The target is Res3, from Staphylococcaceae.

Target sequence: MKYGYVRPVIINDDVIEQKKKISIYTNDILEETHANNKRRTELDILLNSKLTDGDILYVTDLCILADSTKHLVDILDYLSKEDISLYVINLNRYIYKNIQGEFLEILHDITDFQSDIVKFRTRIGLENYSKEGKNLGRPKRDDKNLRDAIEMYMSKKYTLDEIKEQTNISRATLYRHLDK

Starting binder: QKEKAKKILEYLEILKSFHQSQAEIAEAYIEELEENDDDDDDDDDDEEDYEDEFEEALDILASLILLMERYKKELQ

Predicted structure:
């Protein structure tokens, strides 16, 4: 059987777009309501009652399925063990059974690099601070405020709220400069 | 050895895209809650949850970028 899963989140594809893309492959679509968005009641029905070996699950994005790395790994591990295929439409990709072992290896590497995250953030903050200093609804922003926000973040002495209050740099702008 | 590194980079790119989306979702909810500046208190619990999600996504993205750099070096 082929099943689709749809969940309302604030991303590029709203519920209508998710359904449109999935309907190319199947009309058997389970949809979370806005009230059940975080509970995932329909996903539980899919996983426990409808999906069986040889079935294909369609989602537009992985963030529709999971809210965290741990949650994503648990779902992928379950699908792999039950021999259920997952197709992610916006990645144009199947997530295959043997990927699970390499995926777990990557997660171990992430947890082992906790101490190196601080070093990396310092380097990224210095290299990326000028890329996204434009879209905060203020008249204009000095590069000094952005540089100050990056330094405050990398020092680990300040919360994101304190950084926003002292520099008027939003979490979004800070994130975009840390990304690169 | 290099075939394994290519696959790991592919998975790291998938994970990076996933956590980039998680950060964007958390950011959008935080900004929506902050624009309701009435501060009616009960919003604080929801905003704190999304702030935690955003910081977690940042930490994971930093780790993924470090790991991706390591495996890119193995391909060169």
């Amino acid at each position: 059987m082929k099943y689709g899963y749809v969940r309302p989140v604030i991303i590029n594809d709203d519920v209508i777009e998710q359904k449109k893309k999935i309907s190319i492959y199947t009309n058997d679509i389970l949809e979370e309501t806005h009230a059940n968005n975080k509970r995932r009641t329909e996903l539980d029905i899919l996983l426990n009652s409808k999906l069986t070996d040889g079935d294909i699950l369609y989602v537009t994005d992985l963030c529709i399925l999971a809210d965290s790395t741990k949650h994503l790994v648990d779902i992928l591990d379950y699908l792999s063990k039950e021999d259920i295929s997952l197709y992610v439409i916006n990645l144009n990709r199947y997530i295959y059974k043997n990927i699970q072992g390499e995926f777990l290896e990557i997660l171990h590497d992430i947890t082992d690099f906790q101490s190196d995250i601080v070093k990396f953030r310092t380097r990224i903050g210095l290299e990326n601070y000028s890329k996204e200093g434009k879209n905060l609804g203020r008249p204009k922003r000095d590069d000094k405020n952005l540089r100050d926000a990056i330094e405050m973040y990398m020092s680990k002495k300040y919360t994101l709220d304190e950084i926003k209050e002292q520099t008027n740099i939003s979490r979004a702008t800070l994130y975009r400069h840390l990304d690169k | 050895q290099k075939e394994k590194a290519k696959k790991i980079l592919e998975y790291l790119e998938i994970l990076k895209s996933f956590h980039q989306s998680q950060a964007e979702i958390a950011e959008a909810y935080i900004e929506e809650l902050e624009e309701n500046d009435d501060d009616d208190d009960d919003d604080d619990d929801d905003e704190e949850d999304y702030e935690d999600e955003f910081e977690e996504a940042l930490d994971i993205l930093a780790s993924l970028i470090l790991l991706m750099e390591r495996y890119k070096k193995e391909l060169q």

All structures and changes in binding described here are computed predictions, not measurements.

## Design 1

Problem: Do Q20E in binder helix 1 and I60V in helix 2 tend to improve or spoil predicted binding?

Solution: They seem to do neither. The starting binder has no reliable docked position. In the variant, E20 finds no lasting partner and V60 only grazes target Q114. The start remains the incumbent, the best design so far.

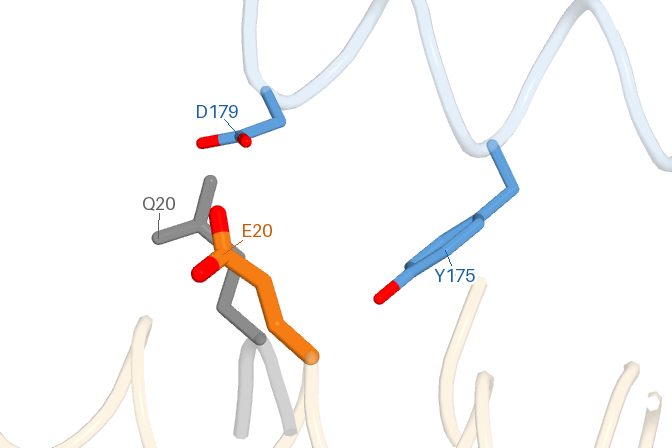
Q20E near target Y175 and D179, with the old side chain gray, the new one orange and target residues blue. The close-ups each come from a single predicted structure, whose polar contacts are dashed; the description keeps to bonds found in a majority of the models.

## Design 2

Problem: Would L64Y, in helix 2, be expected to bind better or worse than the incumbent?

Solution: About the same. Neither version docks convincingly, so there are no contacts to compare. L64 stays.

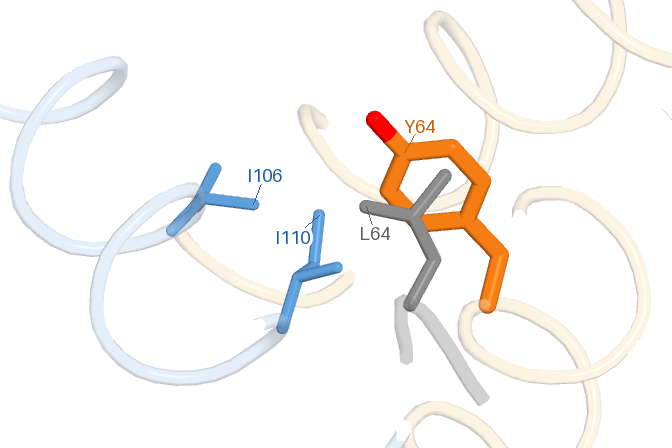
L64Y with target I106 and I110.

## Design 3

Problem: Are Y11F and F18I in helix 1, with E51R in helix 2, favourable for predicted binding?

Solution: No, unfavourable, and all are dropped. The mutations remove a hydroxyl, remove a ring and reverse a charge, but without a reliable pose, contacts cannot explain the decline.

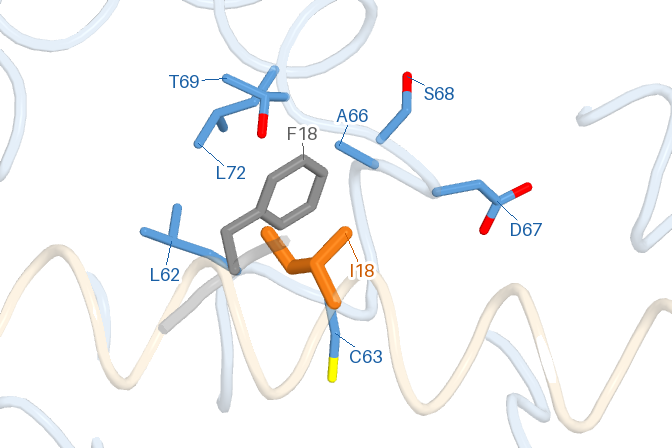
F18I with target L62, C63, A66 and L72.

## Design 4

Problem: Is predicted binding impaired by Y29N in helix 1 and D59N in helix 2?

Solution: Not at all; it is enhanced, and both are kept. The previously unsettled binder now docks. N29 hydrogen-bonds to the backbone of target V9 and I11 and packs against I10 and I11, while N59 hydrogen-bonds to target R121. A small amide can both donate and accept hydrogen bonds, which suits exposed loop backbone, though either mutation could account for the gain.

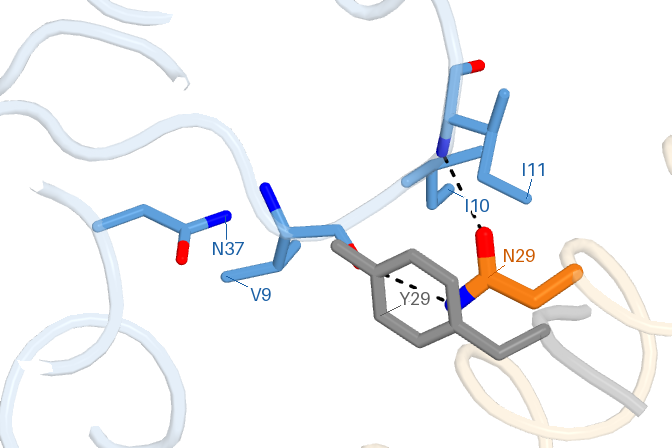
Y29N with target V9, I10 and I11.

## Design 5

Problem: Do A23P and I25F, both in helix 1, tend to help or harm modelled binding?

Solution: They harm it greatly and are discarded. A23 had no stable contact, while I25 rested against target V9 and C63; the variant loses reliable docking altogether. Proline may disrupt the middle of the helix, or phenylalanine may be too bulky.

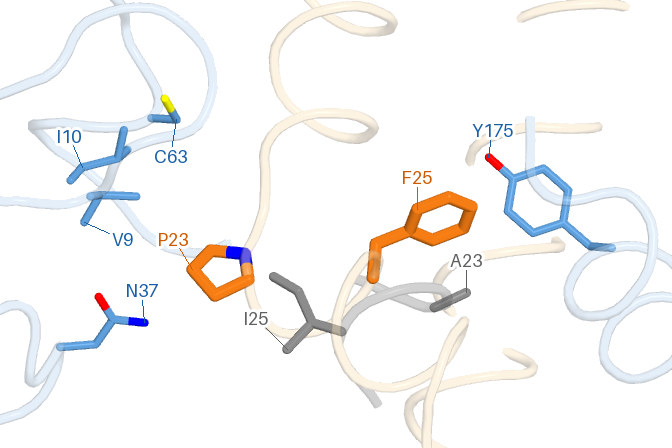
I25F and A23P with target V9, I10, C63 and Y175.

## Design 6

Problem: With K7L in helix 1 and L61I in helix 2, is binding predicted to be better or worse?

Solution: Neither, so the incumbent stands. K7 packed against target E102 and formed a salt bridge with it, whereas L7 holds no contact. Binder position 61 has no steady partner either way. The pose moves, and the bridge appears dispensable.

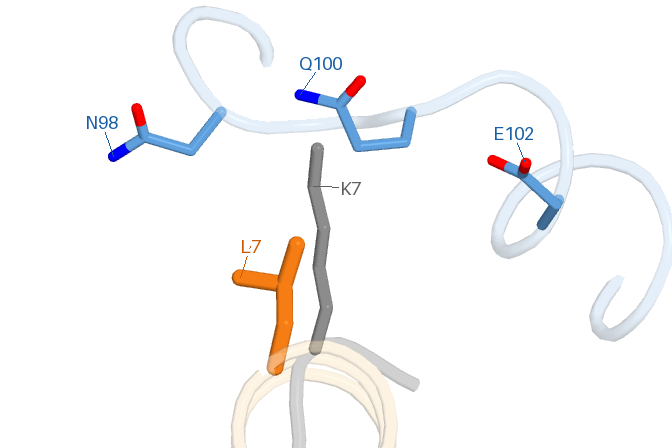
K7L with target N98, Q100 and E102.

## Design 7

Problem: Is K4E, in helix 1, a favourable change for predicted binding?

Solution: It is neutral, and K4 stays. Reversing the charge removes a salt bridge to target E105. As the binder shifts, its Q22 also loses a hydrogen bond to the backbone of target A66. Exposed salt bridges compete with water, which may explain the tolerance.

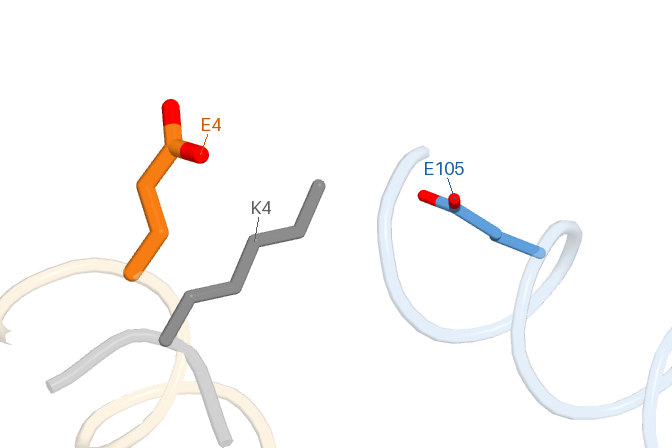
K4E with target E105.

## Design 8

Problem: Do Y11L and S21R, both in helix 1, impair modelled binding?

Solution: No, they enhance it, giving a new incumbent. Y11 lay against target I99, E102 and I106; L11 adds Y96 and F103. R21 packs on target C63, as serine did. In the shifted pose, binder I8, F54 and A62 reach target E102, Y129 and R121 respectively, while binder Q22 stops packing on D67. Leucine may fit this largely hydrophobic patch better than tyrosine, but its effect is not isolated.

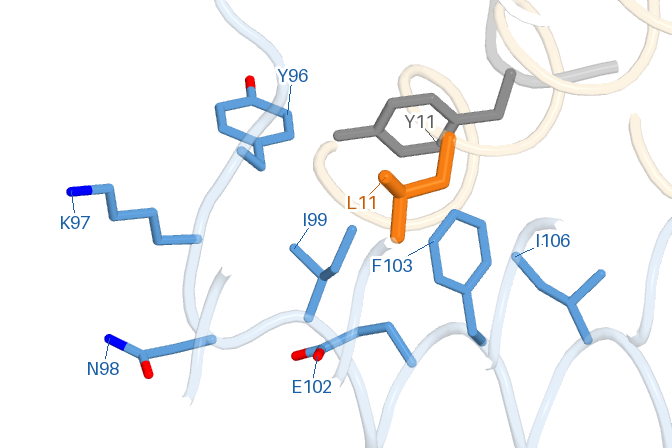
Y11L with target Y96, I99, E102, F103 and I106.

## Design 9

Problem: Do N36R in the binder's loop and L58M in helix 2 tend to improve or spoil predicted binding?

Solution: Neither, it seems, and they are not kept. N36 brushed target N12, and R36 only brushes I11 and N12. M58 loses leucine's packing on target L126 and Y129, and the repositioned binder gives up its F54 contact with Y129 and A62 contact with R121. These contacts appear to matter little.

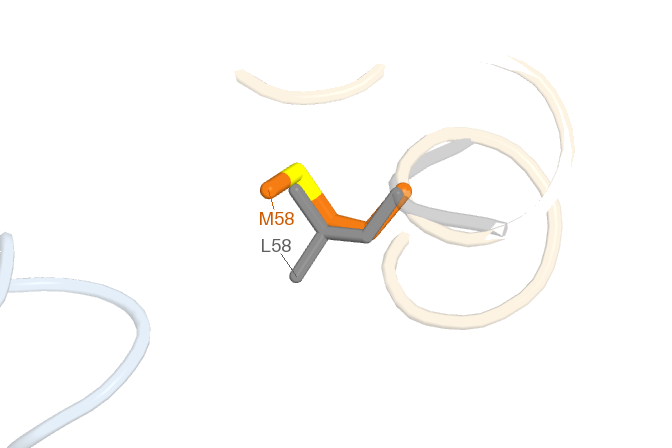
L58M, with the old binder laid onto the new pose and no target residue close enough to draw.

## Design 10

Problem: Would Q22L, in helix 1, be expected to bind better or worse than the incumbent?

Solution: Better, and it is carried forward. Q22 packed on target C63 and hydrogen-bonded to the backbone of D67. L22 packs against both in an adjusted pose. Since this mutation comes alone, it suggests that nonpolar cover beside C63 is worth more than that hydrogen bond.

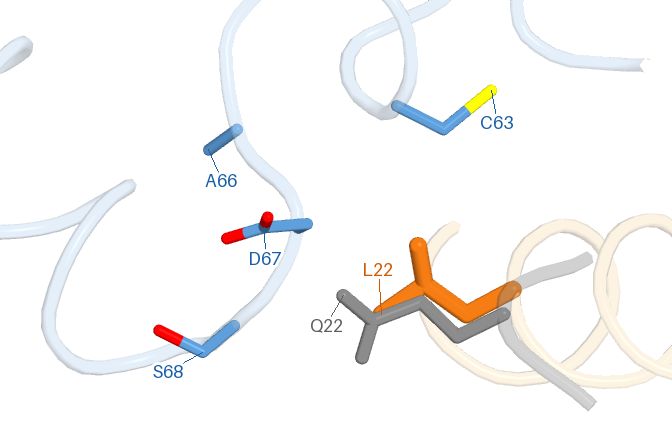
Q22L with target C63, A66, D67 and S68.

## Design 11

Problem: Are I30D in helix 1 and E51D in helix 2 favourable for modelled binding?

Solution: No, strongly unfavourable, and both are rejected. I30 and E51 only skimmed target R138, yet the variant has no dependable pose. Such faint contacts do not explain the loss; aspartate is a poor helix former and may unsettle the binder itself.

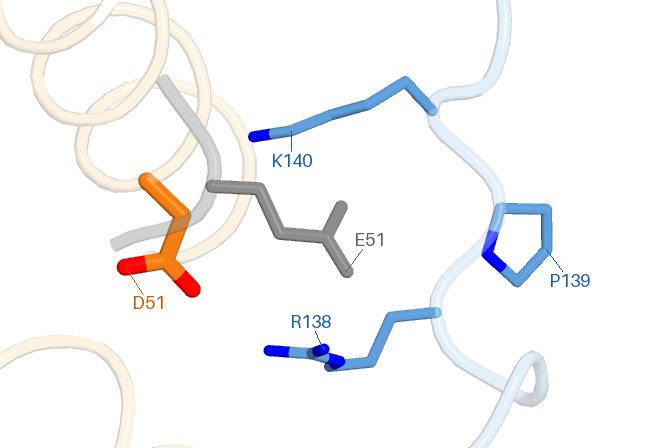
E51D with target R138, P139 and K140, the variant laid onto the earlier design's pose.

## Design 12

Problem: Is predicted binding impaired by Y50W and S63M, both in helix 2?

Solution: No, it is preserved, and the incumbent stays. Position 50 trades glancing contact with target I11 and K38 for an equally faint one with V9. S63 sat against target I110, while the longer M63 reaches F113 and I117. The pose changes, bringing binder I14 onto target I95 but taking binder A62 off F120, so gains and losses may cancel.

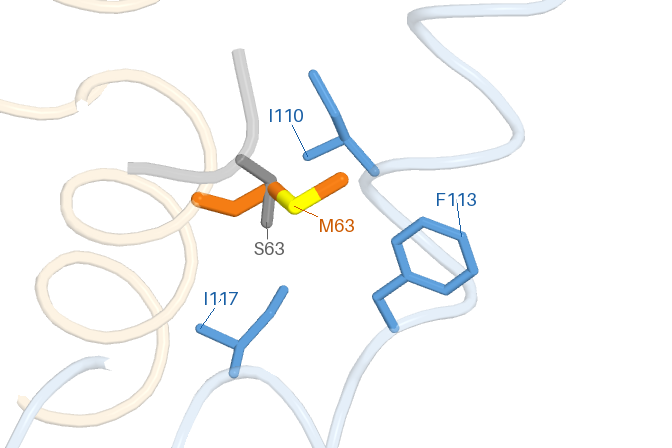
S63M with target I110, F113 and I117.

## Design 13

Problem: Do H19F in helix 1 and A62L in helix 2 tend to help or harm predicted binding?

Solution: They harm it and are dropped. F19 packs on target T69 but cannot make histidine's hydrogen bond. A62 packed on target F120, whereas L62 merely grazes R121. The shifted binder gains contacts through L11, I14 and E27 with target I106, I95 and A172 respectively, but these apparently cannot offset the lost hydrogen bond, the added bulk, or both.

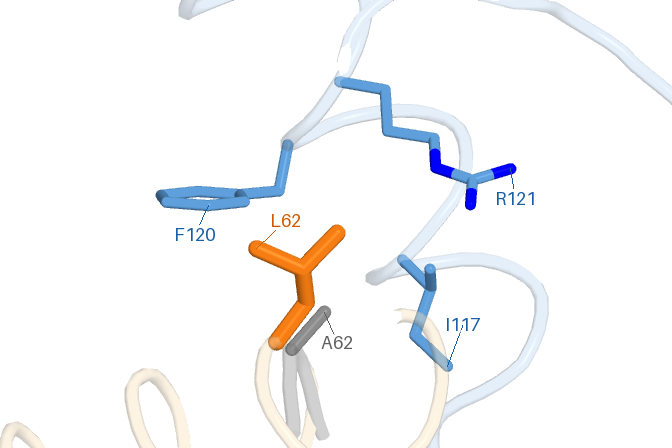
A62L with target I117, F120 and R121, the old binder laid onto the new pose.

## Design 14

Problem: With L11P in helix 1 and S63A and R70M in helix 2, is binding predicted to be better or worse?

Solution: Better, and all three are kept. P11 retains leucine's current contacts with target I99, E102 and F103 and adds I106. A63 packs on target I110 like serine, while M70 loses arginine's contact with F113. In the new pose, binder K4 and E10 form salt bridges with target D109 and R93 respectively, and binder L58 meets Y175. Proline usually strains a helix, so its compact nonpolar ring may be tolerated here, with the gain coming from elsewhere.

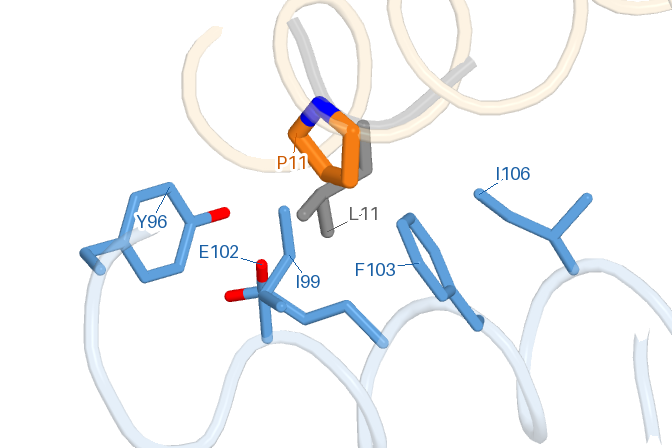
L11P with target Y96, I99, E102, F103 and I106, the old binder laid onto the new pose.

## Design 15

Problem: Are I60N and L66F, both in helix 2, favourable for predicted binding?

Solution: Yes, favourable, and both are kept. I60 hardly met target I110, and N60 has no stable partner. L66 packed on target F113 and F120; F66 adds D116 and I117. As the pose adjusts, binder K7 and R21 form salt bridges with target E105 and D61 respectively, and binder L58 leaves Y175. A broader ring plausibly covers this aromatic surface better, though N60 may contribute.

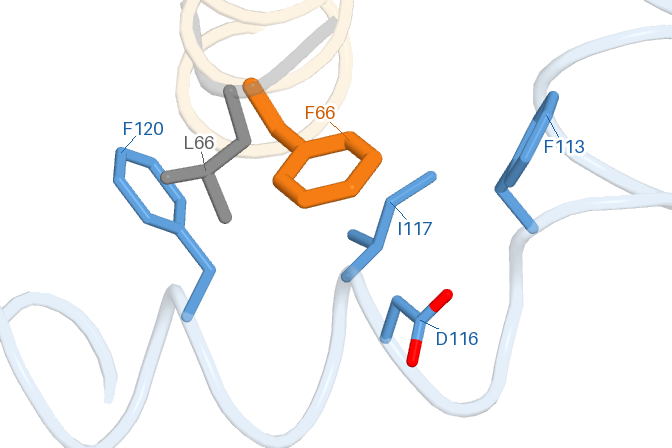
L66F with target F113, D116, I117 and F120, the old binder laid onto the new pose.

## What the target wants

Design 15 is the best overall, with a confidently modelled interface and far better predicted binding than the start. It carries Y11P, S21R, Q22L, Y29N, D59N, I60N, S63A, L66F and R70M.

Final binder: QKEKAKKILEPLEILKSFHQRLAEIAEANIEELEENDDDDDDDDDDEEDYEDEFEEALNNLAALIFLMEMYKKELQ

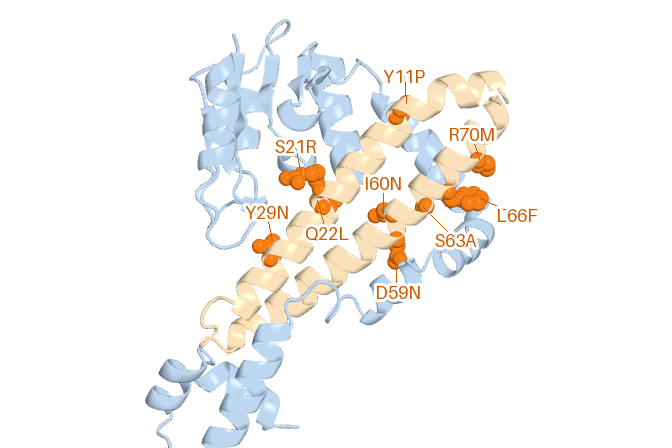
The final complex, with the target pale blue, the binder pale orange and side chains that differ from the start as orange spheres.

On helix 1, the predictions favor nonpolar side chains. Binder I8, P11, L12, I14 and L15 cover the target patch around I99, F103 and I106, while binder F18, L22 and I25 surround target C63. The preference for leucine over glutamine at 22 is the only gain traced to one mutation.

On helix 2, they favor an aromatic ring at 66 against target F113, I117 and F120, with small residues at 62 and 63.

Hydrogen-bonding side chains suit three binder positions: N29 for the backbone of target V9 and I11, N59 for target R121, and H19 for target T69. Binder K4, K7, E10, R21 and D37 add salt bridges, although earlier bridges from both lysines were expendable.

The predictions discourage proline at 23 with a ring at 25, aspartates at 30 and 51, phenylalanine at 19 with leucine at 62, and the combination of Y11F, F18I and E51R. Each warning applies to the group, since its members were never tried alone.